Target: DUF3592 domain-containing protein; the sequence below may be one domain of it.

Target sequence: MAGIFLVDSIRLWLHRRNRQKKLQLAQSWPVIAAEVNHWAVVQADEEANAFGVPFQIEAGFHFRLNGEYYGGYFRSVALAGGEAERLAKGTPIVNVRYNPANPDAVAVLAEDNTSSLPFKVFSS

Starting binder, a 73-residue minibinder: EKIEFTVDVEDSDEEESTKIVDLPDGGIARVNIYRLSQGRLLLQIRIRYKGKRYFYLIVIDSSEKTVTFTFNN

Predicted starting complex, target first:
Amino acid sequence: MAGIFLVDSIRLWLHRRNRQKKLQLAQSWPVIAAEVNHWAVVQADEEANAFGVPFQIEAGFHFRLNGEYYGGYFRSVALAGGEAERLAKGTPIVNVRYNPANPDAVAVLAEDNTSSLPFKVFSS
Amino acid sequence: EKIEFTVDVEDSDEEESTKIVDLPDGGIARVNIYRLSQGRLLLQIRIRYKGKRYFYLIVIDSSEKTVTFTFNN
Repeated sequence: MAGIFLVDSIRLWLHRRNRQKKLQLAQSWPVIAAEVNHWAVVQADEEANAFGVPFQIEAGFHFRLNGEYYGGYFRSVALAGGEAERLAKGTPIVNVRYNPANPDAVAVLAEDNTSSLPFKVFSS
Repeated sequence: EKIEFTVDVEDSDEEESTKIVDLPDGGIARVNIYRLSQGRLLLQIRIRYKGKRYFYLIVIDSSEKTVTFTFNN
């Protein structure tokens, strides 16, 4: 029991550290406007839904770079059902960062998508 | 002409993974797989086949073990 619990804690710490390192690296990455092509309104997970049944938007996006297509996804903050449905009807542009040495590595940061989008995003 | 290929999307602990599938006549499909919430996967499919490039985004249930994809050349 105790050994399993310790391994899970180390695994969680490593995941958080790796995500934070990726976000630090992304600070130097160029920004490009990406087209959102797929929207789904989903029930918010436990972390986002503290007091009810709020929803989240999950979306896939793509952009072109040097004649090639690249893509990723993002997840919104928790939203009321009306907001989630209204947003899902659109095909918004999302600003994304990409690693120019490996454009499969992308990040969607809130600071790049300010009040022009009604939601915050997480990096994929 | 319709081209068909299959991607193994079996369970993985990684949030993101990439599969490369060889196609007939030297074609290549690169499939990026993103794990979404509530047991779903987003597939980004980039294809190079006979001098043309194709791009698709699809969402599937992560209970699938493989996915068969078809595109027109």

Every structure and every verdict on binding here was computed; no affinity was measured to support them.

## Variant 1: positions 35, 40 and 55

It seems that serine in place of Arg35, histidine in place of Arg40 and isoleucine in place of Phe55, when placed in the starting design, were together unfavorable to predicted binding. The starting design therefore remained the best design so far. These binder residues sat on strands 2, 3 and 4. Neither binder had a reliably predicted placement on the target, so no contacts could be compared. Isoleucine removed an aromatic ring and histidine a longer, firmly positive side chain; either loss might have mattered, but the result belonged to all three changes.

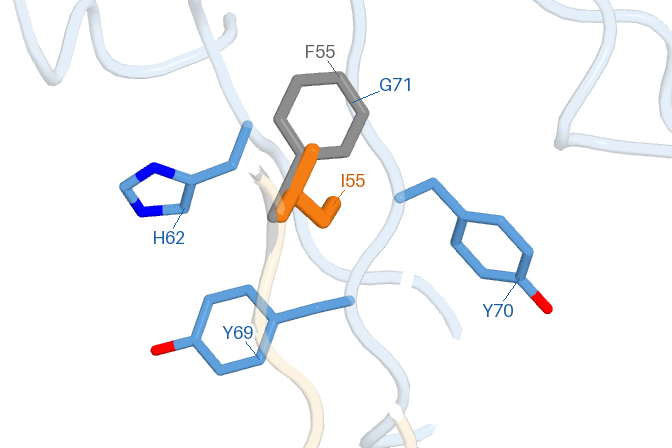
Isoleucine in place of Phe55, with the old side chain gray, the new one orange and target residues His62, Tyr69, Tyr70 and Gly71 blue; the old binder is laid onto the new pose. Dashes in these pictures mark polar contacts in a single prediction; the text follows the consensus of the predictions, so the two can differ.

## Variant 2: positions 35 and 44

Computationally, the binder carrying lysine in place of Arg35 and asparagine in place of Gln44 bound comparably to the best design so far, which was kept unchanged. Lysine preserved the positive charge on strand 2, and asparagine preserved the neutral amide on strand 3 with a shorter side chain. That conservative chemistry may be why little changed, although the docked position was too uncertain to show what either residue did.

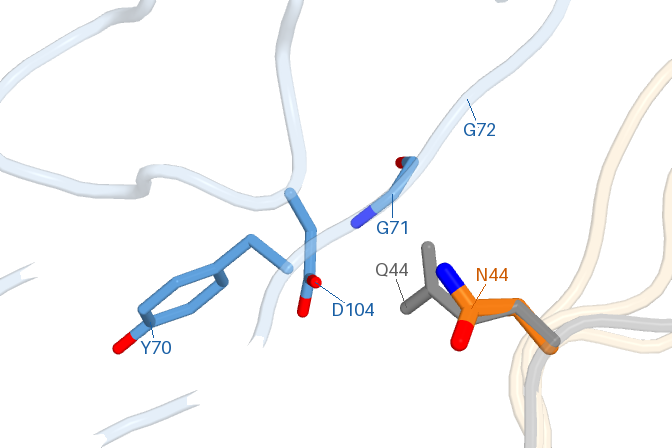
Asparagine in place of Gln44, shown with target residues Tyr70, Gly71, Gly72 and Asp104.

## Variant 3: positions 16 and 35

Proline in place of Glu16 together with leucine in place of Arg35 was likely a wash for predicted binding, and neither change was carried forward. Proline took away a negative charge on strand 1, while leucine replaced a positive side chain on strand 2 with a nonpolar one. With no dependable pose before or after, the contacts could not say whether both changes were harmless or whether they offset each other.

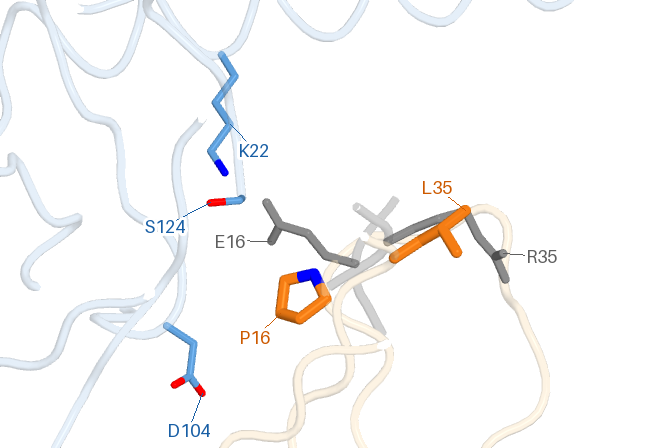
Leucine in place of Arg35 and proline in place of Glu16, shown with target residues Lys22, Asp104 and Ser124.

## Variant 4: positions 36 and 38

Relative to the best design so far, threonine in place of Leu36 and glutamate in place of Gln38 weakened the predicted association with the target. The best design stayed as it was. Threonine made strand 2 smaller and more polar at position 36; glutamate added a negative charge in the neighboring loop. Loss of nonpolar bulk at 36 was one possible cause, but the two changes came together and the binder's placement remained unclear.

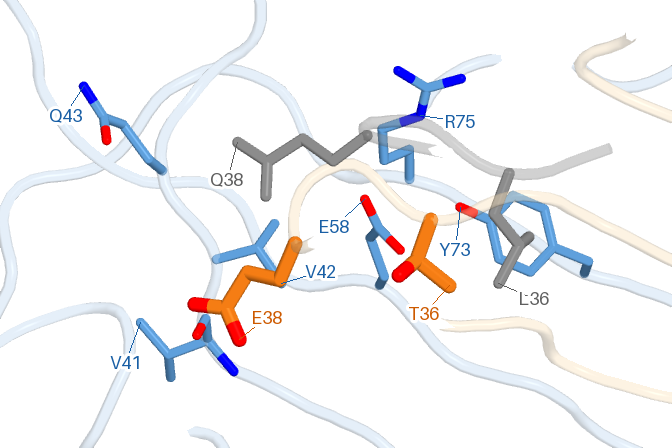
Threonine in place of Leu36 and glutamate in place of Gln38, shown with target residues Val41, Val42, Gln43, Glu58, Tyr73 and Arg75.

## Variant 5: positions 55 and 59

It seems that methionine in place of Phe55 and isoleucine in place of Val59, when placed in the best design so far, were unfavorable to predicted binding. Neither was kept. Both residues belonged to strand 4. Methionine was nonpolar like phenylalanine but had no aromatic ring, a loss shared with the earlier isoleucine at 55. Isoleucine at 59 was only a modest enlargement. No trustworthy contacts were available to separate their effects.

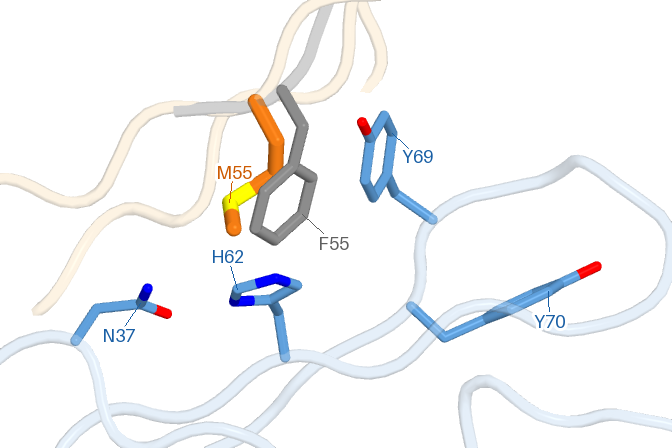
Methionine in place of Phe55, shown with target residues Asn37, His62, Tyr69 and Tyr70.

## Variant 6: positions 46 and 55

Computationally, the binder carrying threonine in place of Arg46 and glycine in place of Phe55 bound unfavorably compared with the best design so far, which again stood. Threonine removed a positive charge from strand 3, and glycine left strand 4 with no side chain at 55. Either loss could plausibly have cost affinity in the model. The uncertain pose could not assign the blame.

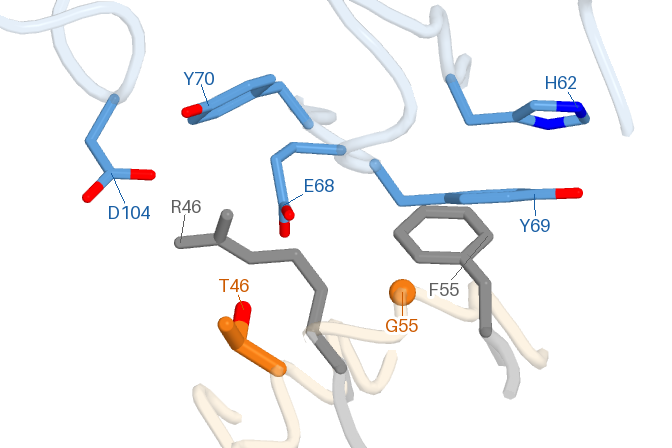
Threonine in place of Arg46 and glycine in place of Phe55, shown with target residues His62, Glu68, Tyr69, Tyr70 and Asp104.

## Variant 7: positions 32 and 55

Serine in place of Asn32 with tryptophan in place of Phe55 was likely a setback for binding, by prediction, and both changes were dropped. Serine was a smaller polar residue on strand 2. Tryptophan kept an aromatic side chain on strand 4 but made it larger, so aromaticity alone did not guarantee a good result at 55. Excess size was a possible reason, though the serine could also have contributed and no settled interface was available to check.

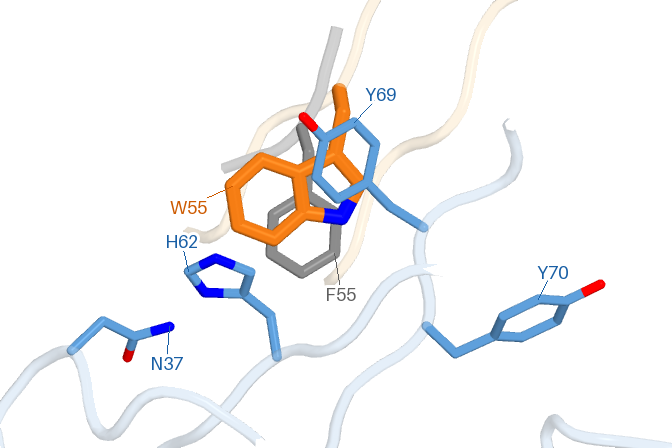
Tryptophan in place of Phe55, shown with target residues Asn37, His62, Tyr69 and Tyr70.

## Variant 8: positions 40 and 59

Relative to the best design so far, histidine in place of Arg40 and threonine in place of Val59 weakened the predicted association with the target. The best design was unchanged. Histidine had now appeared twice at position 40 on strand 3, each time in a poorer-ranked combination. Its weaker positive character might have been a drawback, but threonine also made strand 4 more polar at 59, and the contacts remained unreadable.

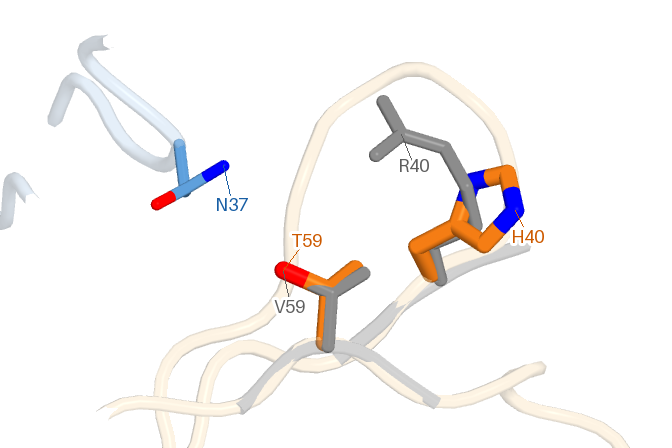
Histidine in place of Arg40 and threonine in place of Val59, with the old binder laid onto the new pose and target residue Asn37 drawn.

## Variant 9: positions 36 and 59

It seems that phenylalanine in place of Leu36 and methionine in place of Val59, when placed in the best design so far, were inconsequential for predicted binding. They were not carried forward. Both replacements were larger but still nonpolar, which may explain the small effect. The strands carrying them, 2 and 4, had no confidently modelled position against the target, so this remained a guess from chemistry alone.

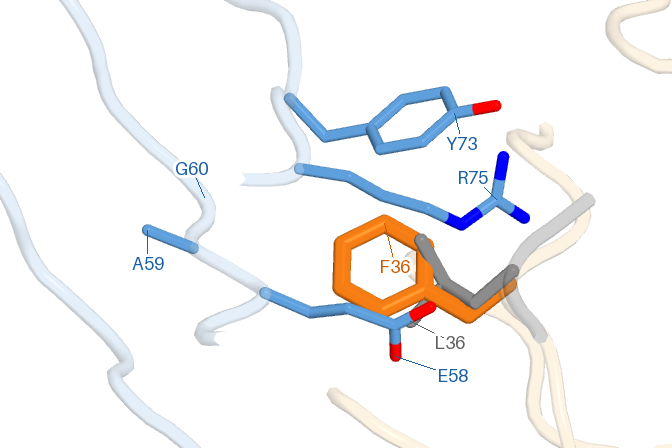
Phenylalanine in place of Leu36, shown with target residues Glu58, Ala59, Gly60, Tyr73 and Arg75.

## Variant 10: positions 37, 40 and 57

Computationally, the binder carrying alanine in place of Ser37, leucine in place of Arg40 and lysine in place of Leu57 bound unfavorably compared with the best design so far. That design was retained. Alanine removed a hydroxyl from strand 2, leucine a positive charge from strand 3, and lysine put a positive charge on strand 4. Lost charge at 40 was again a candidate cause, but three changes without a firm pose allowed no single explanation.

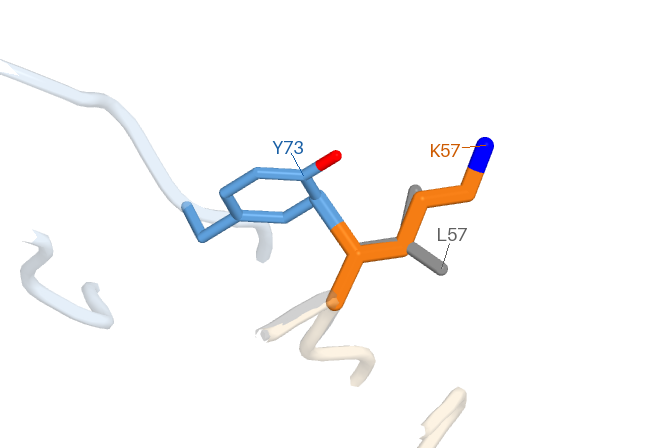
Lysine in place of Leu57, with the old binder laid onto the new pose and target residue Tyr73 drawn.

## Variant 11: positions 36 and 38

Tyrosine in place of Leu36 with isoleucine in place of Gln38 was likely a setback in predicted binding, and the best design so far was left alone. Tyrosine brought a polar hydroxyl as well as an aromatic ring to strand 2. Isoleucine made the nearby loop more nonpolar. Added polarity at 36 was one possible problem, but the contacts did not explain the result.

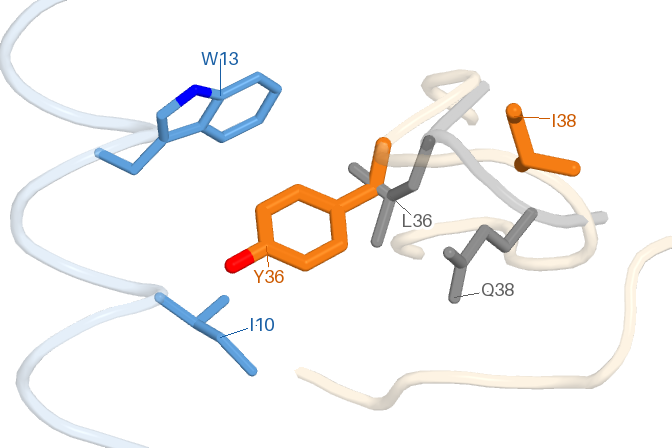
Tyrosine in place of Leu36 and isoleucine in place of Gln38, with the old binder laid onto the new pose and target residues Ile10 and Trp13 drawn.

## Variant 12: positions 40 and 59

Relative to the best design so far, valine in place of Arg40 and asparagine in place of Val59 weakened the predicted association with the target. Neither change was adopted. Valine, like leucine before it, left position 40 without positive charge, which may have hurt; asparagine put a polar amide at 59. Because the two arrived together and the placement was still doubtful, their contributions could not be separated.

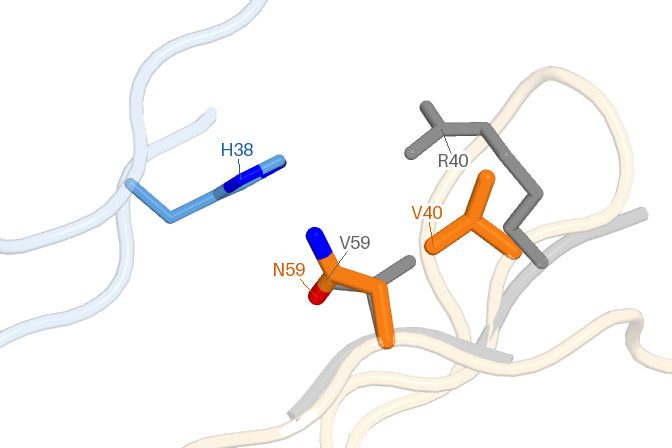
Valine in place of Arg40 and asparagine in place of Val59, with the old binder laid onto the new pose and target residue His38 drawn.

## Variant 13: positions 18 and 57

It seems that lysine in place of Thr18 and aspartate in place of Leu57, when placed in the best design so far, were strongly favorable to predicted binding. This large gain made the variant the new best design, with both changes carried forward. Contacts could now be read: the binder's Lys18 lightly approached the target's Asp104, while Asp57 on strand 4 packed against the target's Asn37. A polar acid may suit that polar neighbor better than leucine did, but the pair was never split.

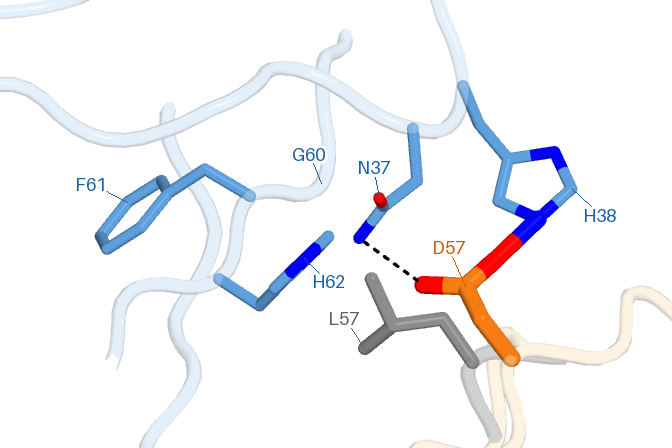
Aspartate in place of Leu57, shown with target residues Asn37, His38, Gly60, Phe61 and His62.

## Variant 14: positions 35 and 36

Computationally, the binder carrying lysine in place of Arg35 and isoleucine in place of Leu36 bound favorably compared with the best design so far. It became the new best, keeping Lys18 and Asp57. Arg35 had only grazed the target's Tyr73 and Arg75; Lys35 grazed Tyr73 alone. Leu36 had packed against Glu58 and Tyr73, and Ile36 kept only Tyr73. Elsewhere, the binder's Leu42 gained packing on Tyr73, while Val59 lost its contact with His38. The nonpolar surface gathered at Tyr73 may have helped, though the contact changes were mixed.

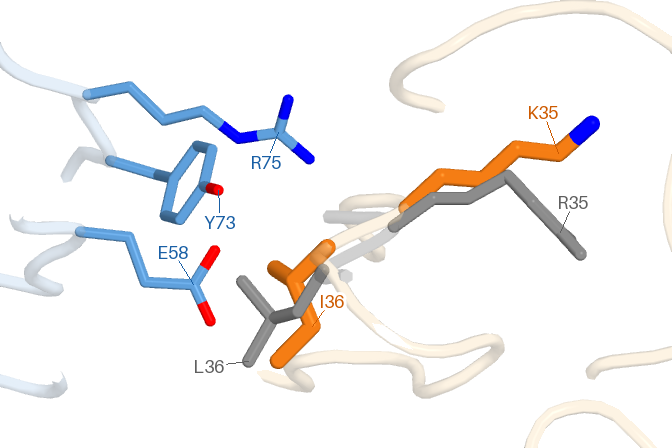
Isoleucine in place of Leu36 and lysine in place of Arg35, shown with target residues Glu58, Tyr73 and Arg75.

## Variant 15: positions 34, 44 and 55

Phenylalanine in place of Tyr34, aspartate in place of Gln44 and valine in place of Phe55 were together likely a severe setback for predicted binding. The best design so far was kept. In it, Tyr34 packed on the target's Gly72 and Tyr73. Gln44 packed on Gly71 and Gly72, and its side chain hydrogen-bonded to the backbone of Phe61 and Gly72. Phe55 packed on His62 and Tyr69. The variant had no reliable placement in which to trace these contacts. Swapping a neutral amide for a negative charge at 44 may have contributed, but so may the other two changes.

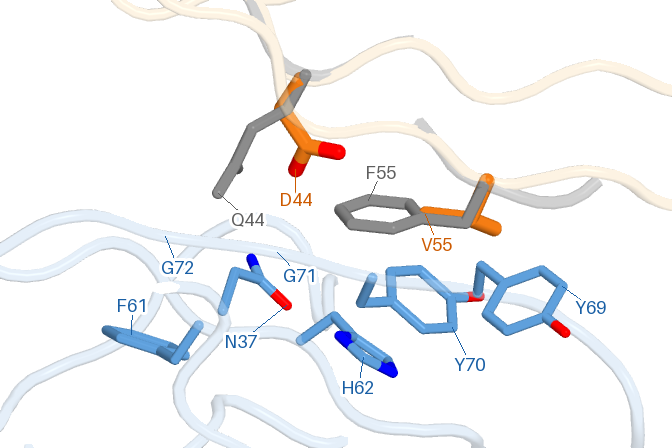
Valine in place of Phe55 and aspartate in place of Gln44, with the variant laid onto the earlier design's pose and target residues Asn37, Phe61, His62, Tyr69, Tyr70, Gly71 and Gly72 drawn.

## Variant 16: positions 32, 55 and 57

Relative to the best design so far, lysine in place of Asn32, tyrosine in place of Phe55 and glutamate in place of Asp57 strengthened the predicted association with the target. All three were carried forward in the new best design. Asn32 had made no steady contact; Lys32 packed on the target's Asp104 and hydrogen-bonded to the backbone of Gly71 and Asp104. Tyr55 kept the packing on His62 and Tyr69, added Tyr70, and hydrogen-bonded to the backbone of Gly71. Glu57 preserved the hydrogen bonds to Asn37 and His38 and the packing on Asn37, while adding Gly60.

On strand 5, Thr70 gained packing on His38, and Phe71 on Asn37 and His62. Arg46 and Arg53 lost packing on Tyr69. The added polar contacts probably helped, but the bundle hid each change's share.

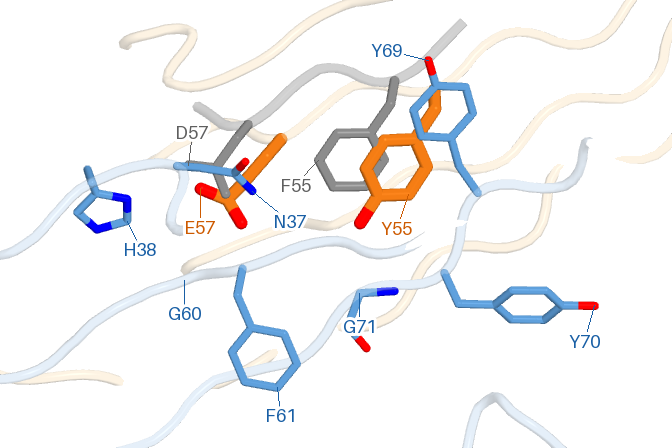
Tyrosine in place of Phe55 and glutamate in place of Asp57, shown with target residues Asn37, His38, Gly60, Phe61, Tyr69, Tyr70 and Gly71.

## Variant 17: positions 16, 42 and 73

It seems that glutamine in place of Glu16, glutamine in place of Leu42 and methionine in place of Asn73, when placed in the best design so far, were strongly unfavorable to predicted binding. None was kept. Glu16 lost its faint contacts with the target's Lys22 and Asp104. Leu42 had packed on Tyr73; Gln42 only skimmed Gly60, Gly72 and Tyr73. Asn73 had packed on Tyr69, but Met73 held no steady contact.

Arg46 and Arg53 regained packing on Tyr69, and Tyr55 gained a hydrogen bond to Asn37. Against that, Glu57 lost Gly60, Thr70 lost His38 and Phe71 lost Asn37. Replacing nonpolar leucine with a polar amide beside Tyr73 may have been costly, though it was not tested alone.

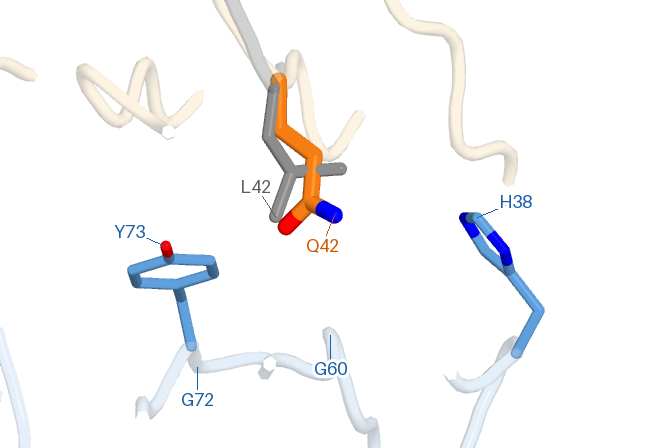
Glutamine in place of Leu42, shown with target residues His38, Gly60, Gly72 and Tyr73.

## The best design overall

Variant 16 finished as the best design, predicted to bind far better than the starting binder. It carried Lys18, Lys32, Lys35, Ile36, Tyr55 and Glu57.

Final binder sequence: EKIEFTVDVEDSDEEESKKIVDLPDGGIARVKIYKISQGRLLLQIRIRYKGKRYYYEIVIDSSEKTVTFTFNN

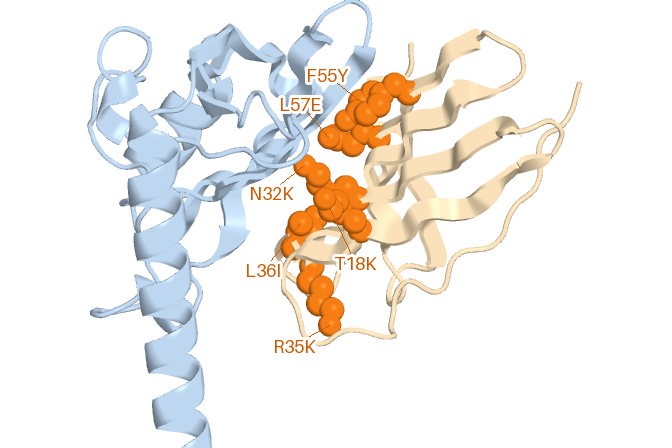
The whole final complex, with the target pale blue, the binder pale orange and the side chains that differ from the start as orange spheres.

## What this target wants from a binder

The predictions favored an interface centered on binder strands 2, 3 and 4, with support from strand 5. At position 57 they favored an acid, which met the target's Asn37 and His38; leucine was left behind, and lysine appeared in a poorer combination. At 55 they favored tyrosine against His62, Tyr69 and Tyr70. Glycine, valine, isoleucine, methionine and even tryptophan all fell in losing combinations.

Positive side chains suited the target's acidic residues. Arg40 formed a salt bridge with Glu58, Arg46 with Glu68 and Asp104, and Arg48 and Arg53 with Glu68. Histidine, leucine and valine at 40 all accompanied poorer predictions, as did threonine at 46; positions 48 and 53 were never varied. Lys32 added contacts at Asp104.

Around Tyr73, the predictions favored nonpolar Ile36 and Leu42, with Tyr34 alongside. Threonine or tyrosine at 36 and glutamine at 42 were best avoided, with the caution that each had partners. Gln44 reached the target's backbone. Asparagine there was tolerated before the pose was clear, while aspartate belonged to a much poorer combination. Since no change was tested alone, these are preferences to retest singly, not settled rules.